Nanobody variants against a bacterial BrnT family toxin

The target was a bacterial toxin of the BrnT family: MITYEWDRRKETSNIRKHGISFHEASTVFLDIFSMTFFDPDHSDVEDRFITLGNTTTGLLLFVAHTDRGDSNRIISAREATRNERNAYEKNRQKR

The starting binder was a nanobody of 121 residues: EVQLVESGGGLVQPGGSLRLSCAASGFRSGFFNLGWFRQAPGQEREFVAAIISRTGITDYSDSAEGRFTISRDNAKNTVYLQMNSLKPEDTGVYFCARQVFRRNLESDYVWGQGTQVTVSS

Backbone model:
Amino acid sequence: MITYEWDRRKETSNIRKHGISFHEASTVFLDIFSMTFFDPDHSDVEDRFITLGNTTTGLLLFVAHTDRGDSNRIISAREATRNERNAYEKNRQKR
Amino acid sequence: EVQLVESGGGLVQPGGSLRLSCAASGFRSGFFNLGWFRQAPGQEREFVAAIISRTGITDYSDSAEGRFTISRDNAKNTVYLQMNSLKPEDTGVYFCARQVFRRNLESDYVWGQGTQVTVSS
Repeated sequence: MITYEWDRRKETSNIRKHGISFHEASTVFLDIFSMTFFDPDHSDVEDRFITLGNTTTGLLLFVAHTDRGDSNRIISAREATRNERNAYEKNRQKR
Repeated sequence: EVQLVESGGGLVQPGGSLRLSCAASGFRSGFFNLGWFRQAPGQEREFVAAIISRTGITDYSDSAEGRFTISRDNAKNTVYLQMNSLKPEDTGVYFCARQVFRRNLESDYVWGQGTQVTVSS
């Protein structure tokens, strides 16, 4: 079972900027249709990934996170753009 | 580059069981989604089951729900499909598949070679 972690100060800033808590953002990883890709621009020290997925309340998010083996560290989260939403919906229909 | 090798297919009588394996290699790290599709002669490939490797969250087609179980051994980079209560309509070639996502939001499927499952009296 994977656990989630984050810096509380970063979560506070993310809520102020985007209106998204990291607690809600973590639920995107329950989305079987989520899309995860590697972010090489931010992966110098540790691998950074982007996950585009729906929260349990149906909000589509763009979540930056790192893989720490047993845990998944959330760095930032924001709502998806129109282009990102279109890509998510196109991918979902490929089933 | 990502490579997928299926095994475990065969001939089984109705009501029997088979366990399919998909050995995966060439992954970057961390995150990949694997699934099983099947194809009967003259039919399009149809979804059977999928698993998110990091979380273990699964999804099943209606025909698989309750009879098939997808699982993963992360240490071996291997995904399994346990098929129980097999029926003649489960006959087909079973493909392991991985969807690869790129930063530009494009995606492709990588397919294995397939393994034949035949359910007959």

The site centred on a target strand, Met35 to Phe38. Around it lay a hydrophobic patch of Phe29, Leu30 and Ile32, the acidic Asp67, and a helical region ending in Asn91, Lys94 and Arg95. The structures and binding effects described here, however plausible, were all computed rather than measured. Numbering runs sequentially along each chain, without an antibody scheme, and "the parent" means the best design at the time.

1. Predicted binding by the T55D mutant trailed far behind that of the starting design. In CDR2, Thr55 had rested against the target's Phe29, but with aspartate no reliable binding arrangement emerged. A charge beside an aromatic ring probably lost water without gaining a partner.

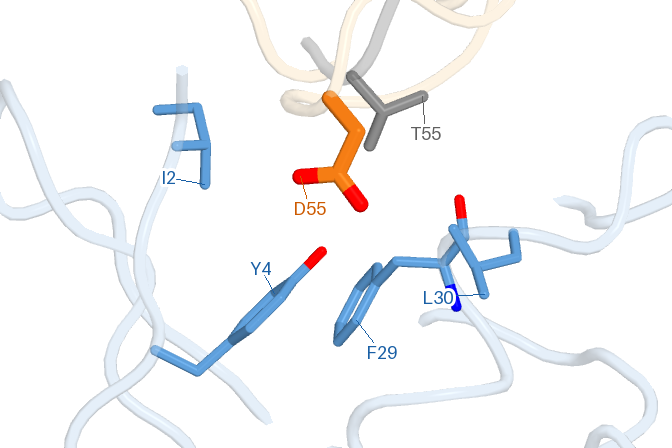
T55D near target Phe29 and Leu30, with the old side chain gray, the new one orange and target residues blue. The close-ups each come from a single predicted structure, whose polar contacts are dashed; only those that persist from model to model count as bonds in the text.

2. With S107T in CDR3, the binder was expected to bind much as before. Threonine preserved serine's hydrogen bonds to target Lys94 and added contact with Met35 and Asn91, while nearby binder residues lost some packing. These shifts may have cancelled, and serine stayed.

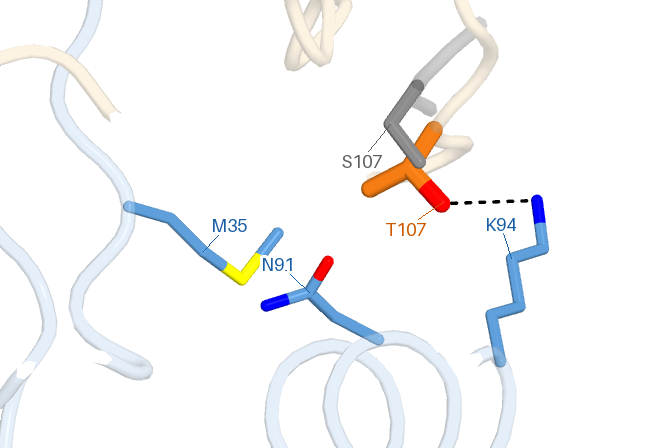
S107T with target Met35, Asn91 and Lys94.

3. Consider R103K, also in CDR3. Modelled affinity was neither raised nor lowered, and the parent was kept. Lysine reproduced arginine's contact with target Phe37 and its salt bridges to Asp39 and Asp41, suggesting that either long, positive side chain served.

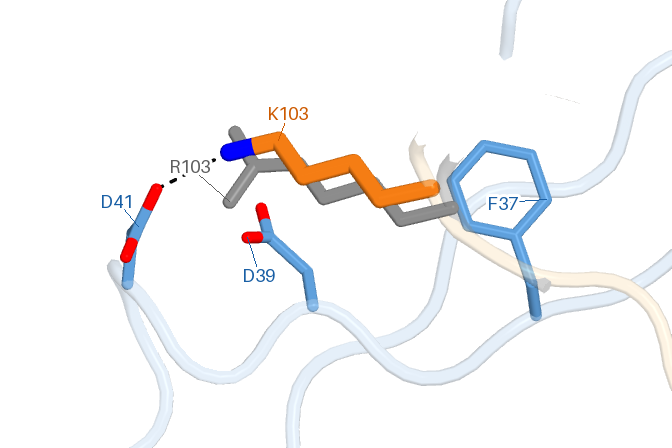
R103K with target Phe37, Asp39 and Asp41.

4. The mutant combining R28V, D59F and L105A was predicted to be far worse than the parent, and could not be placed with confidence. The binder's Arg28 had touched target Phe38, its Asp59 had paired with target Arg95, and its Leu105 had lain against target Phe37, Glu84 and Ala87. Lost packing or lost charge pairing could each have contributed.

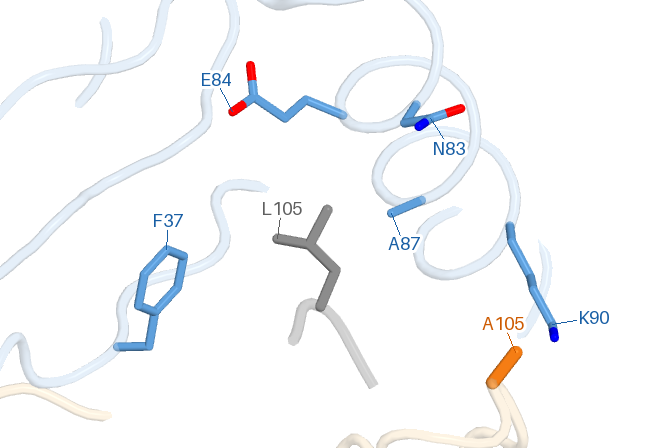
L105A, laid onto the parent's pose, with target Phe37, Glu84 and Ala87.

5. Computed binding by the D59M mutant fell far short of the parent's, with no dependable pose. Asp59 in CDR2 had contacted target Ile32 and formed a salt bridge with Arg95. Methionine could offer packing but no charge, so the salt bridge probably mattered, as it may have with phenylalanine here.

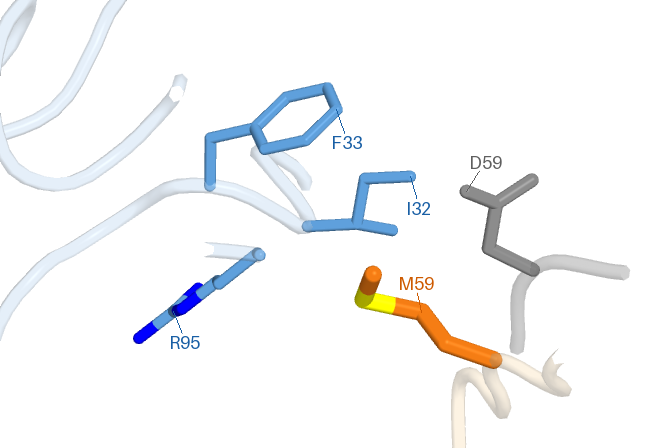
D59M with target Ile32, Phe33 and Arg95.

6. Carrying S29W, G30R and Q99Y, the binder was expected to bind far less readily, and no convincing complex formed. In CDR1, Ser29 and Gly30 had only grazed target Phe49 and Asp67, respectively, while Gln99 in CDR3 had hydrogen-bonded to target Asn91. Every change added bulk, so crowding was plausible, though its source was unresolved.

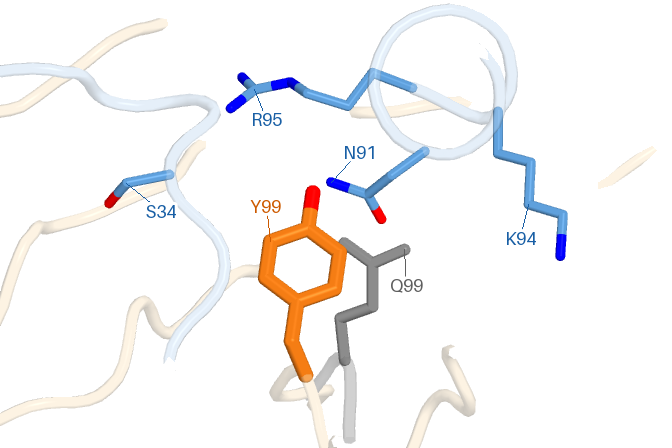
Q99Y with target Ser34, Asn91, Lys94 and Arg95.

7. Take I57V in CDR2. Predicted affinity was raised, and this mutant became the parent. Isoleucine had contacted target Leu30, whereas valine met Ile32 as well. The smaller branched side chain may have settled more neatly into this hydrophobic patch.

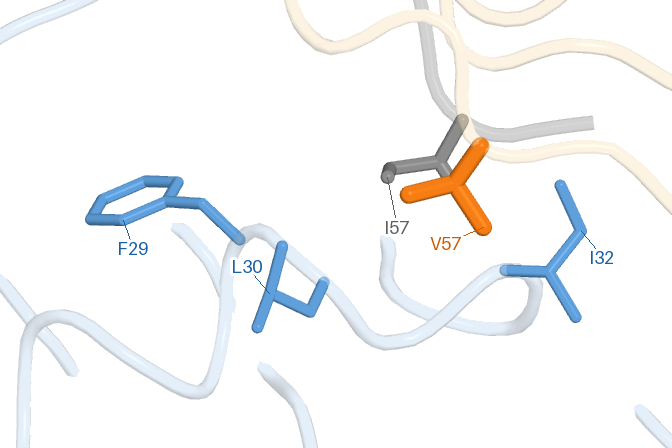
I57V with target Phe29, Leu30 and Ile32.

8. Against that parent, R28L, I52Y and R103N together were computed to be far worse, leaving the pose uncertain. The binder's Arg28 and Arg103 had formed salt bridges with target Asp47 and Asp41, and its Ile52 had leaned on target Ile32. Removing the charges could have hurt, as could forcing a ring into isoleucine's place.

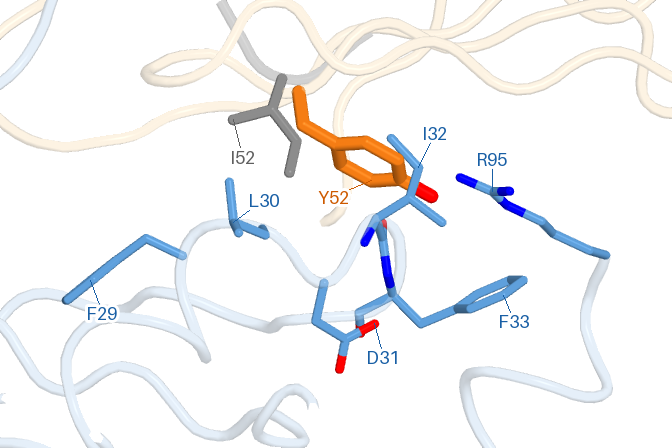
I52Y, laid onto the parent's pose, with target Leu30, Ile32 and Phe33.

9. Predicted binding by the N33R mutant far surpassed the parent's, and the change was carried forward. In CDR1, asparagine had brushed target Ile32 and Ser34, and arginine only brushed Ile32, Phe33 and Arg95, which hardly explained the gain. The effect may have been indirect: binder Phe32 now met target Thr36, and binder Tyr60 gained a backbone hydrogen bond to target Arg95.

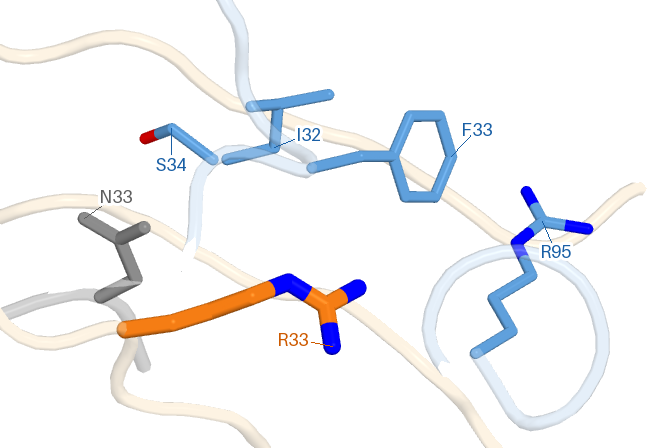
N33R with target Ile32, Phe33, Ser34 and Arg95.

10. With F32S, R33P and R54H, the binder was expected to bind less readily. Serine gave up phenylalanine's packing against target Thr36 and Phe49. Proline contacted target Ile32, but the bond from binder Tyr60 disappeared. Histidine stayed against target Ile2 yet lost arginine's salt bridge to Asp67 and hydrogen bond to the Gly69 backbone. Any of these losses could have counted.

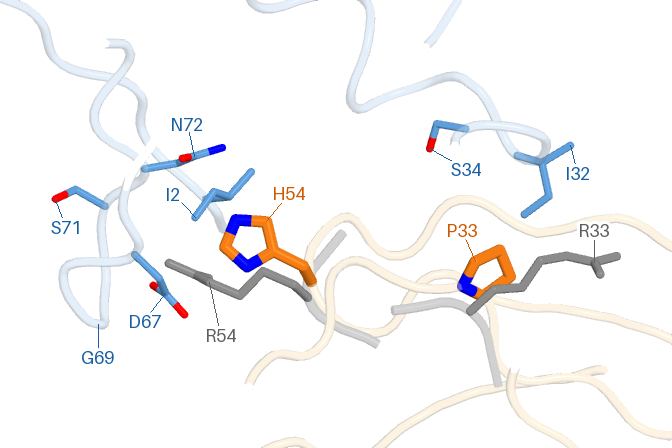
R54H and R33P with target Ile2, Ile32, Asp67 and Gly69.

11. Consider R28I, T55D and F101N together. Modelled affinity was sharply lowered. Isoleucine lost arginine's hold on target Phe38, Phe49 and Asp47, and aspartate merely skimmed target Phe29. In CDR3, asparagine kept target Met35 and bonded to the Thr36 backbone, but lost Phe37 and Asn91. T55D had been damaging alone, so the cost of the others remained unclear.

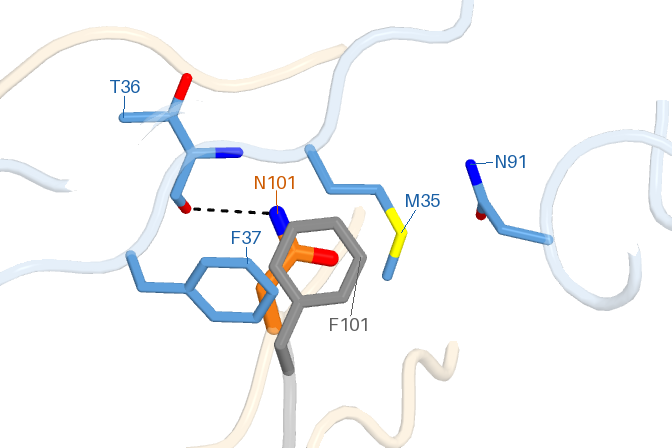
F101N with target Met35, Thr36, Phe37 and Asn91.

12. F101M was predicted to be about equivalent to the parent, which was retained. Methionine kept phenylalanine's packing against target Met35 and Phe37, though not Asn91. A flexible hydrophobic side chain could apparently stand in for the ring.

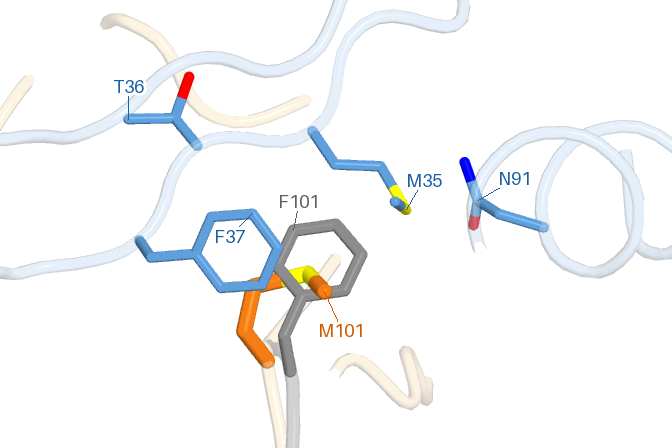
F101M with target Met35, Thr36, Phe37 and Asn91.

13. Computed binding by the mutant bearing F32V, S53W and F101M surpassed the parent's, and it became the new parent. Neither Val32 in CDR1 nor Trp53 in CDR2 touched the target consistently, while Met101 packed as in the previous mutant. Binder Tyr109 gained contact with target Arg95. Since F101M alone had been neutral, the other changes may have helped by reshaping the loops, but neither was tested separately.

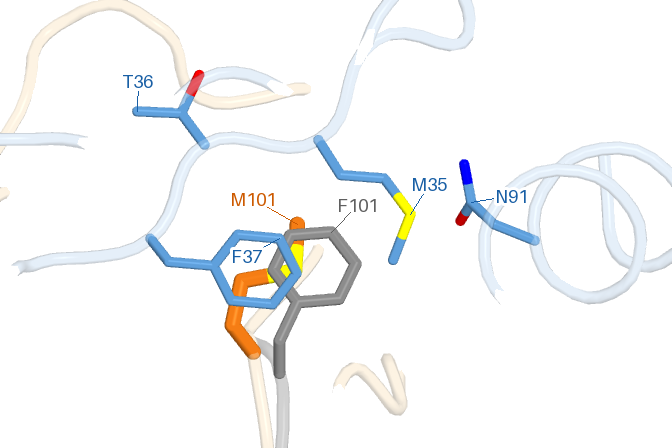
F101M in the combined mutant, with target Met35, Thr36, Phe37 and Asn91.

14. Given S107V, the binder was expected to bind less readily. In this parent, Ser107 hydrogen-bonded to target Asn91 and, through its backbone, to Lys94. Valine kept the backbone bond and lay against target Met35 and Asn91, but lost the hydrogen bond to Asn91. The similarly shaped threonine had been tolerated earlier, which pointed to the missing hydroxyl.

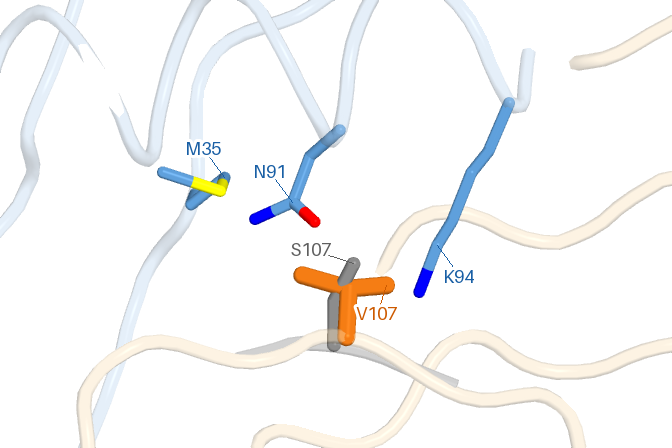
S107V with target Met35, Asn91 and Lys94.

15. Now take S107Y. Predicted affinity was lowered relative to the parent. Tyrosine kept the backbone bond to target Lys94, rested on Asn91 and bonded to its backbone. Binder Leu105 also gained a backbone bond to that asparagine, but binder Gln99 lost its own bond there. A hydroxyl on a bulky ring seemingly rearranged a network better suited to a small residue.

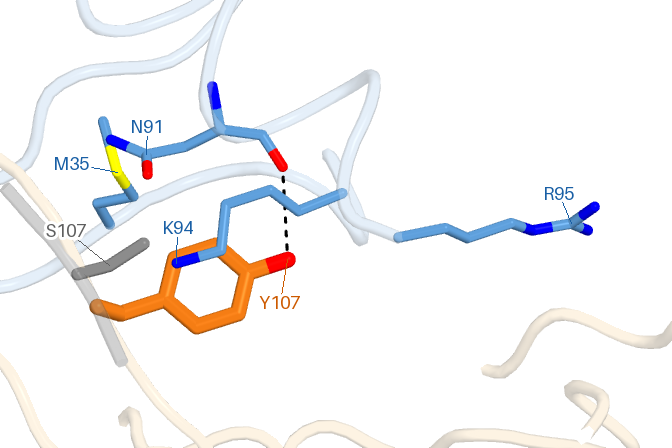
S107Y with target Met35, Asn91, Lys94 and Arg95.

16. Against the parent, F31L, L105E and S107E together were computed to be far worse. Phe31 in CDR1 had spanned target Ile2, Phe29, Thr36, His65 and Asn72, whereas leucine reached only Phe29 and Thr36. Neither glutamate held a lasting contact, and binder Met101 and Tyr109 lost their packing. New contacts elsewhere did not compensate. The added charges may have displaced CDR3, although no change was isolated.

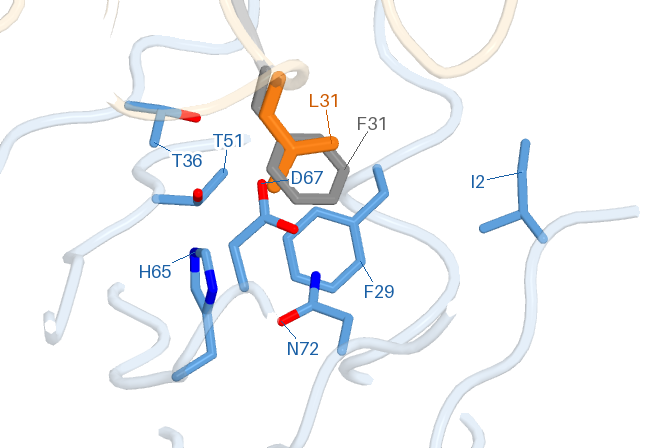
F31L with target Ile2, Phe29, Thr36, His65 and Asn72.

The best design overall was mutant 13: EVQLVESGGGLVQPGGSLRLSCAASGFRSGFVRLGWFRQAPGQEREFVAAIIWRTGVTDYSDSAEGRFTISRDNAKNTVYLQMNSLKPEDTGVYFCARQVMRRNLESDYVWGQGTQVTVSS

It carried F32V, N33R, S53W, I57V and F101M, had a confidently modelled interface, and was predicted to bind far better than the start.

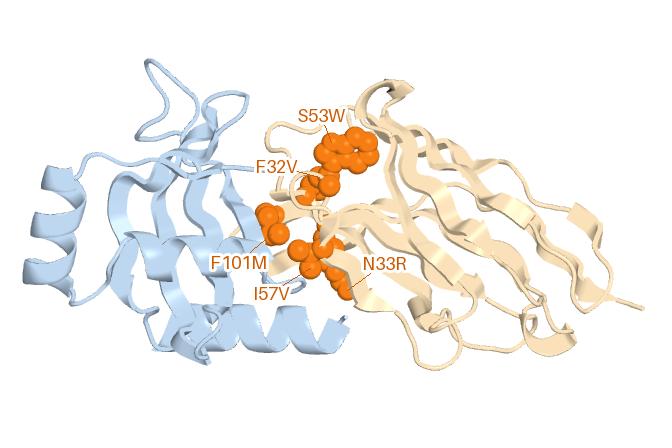
The final complex, with the target pale blue, the binder pale orange and side chains differing from the start as orange spheres.

So what did this target want from a binder? The predictions favored hydrophobic side chains across the central strand and its surroundings: the binder's Phe31, Ile52 and Leu105, valine at 57, and phenylalanine or methionine at 101. Around these they favored complementary charges, with binder Asp59 facing target Arg95, binder Arg54 facing target Asp67, and binder Arg28 facing target Asp47. Positions 28, 31, 52, 54 and 105 were changed only in combinations, so their individual importance was less certain.

The predictions also favored arginine at binder position 33, and Val32 with Trp53 alongside Met101, perhaps for indirect reasons. Near target Asn91 and Lys94, they preferred a small hydroxyl side chain at binder position 107, with Gln99's hydrogen bond intact. What they argued against in the binder was aspartate at 55, a hydrophobic replacement at 59, valine or tyrosine at 107 and, more tentatively, glutamates at 105 and 107 or added bulk at 29, 30 and 99.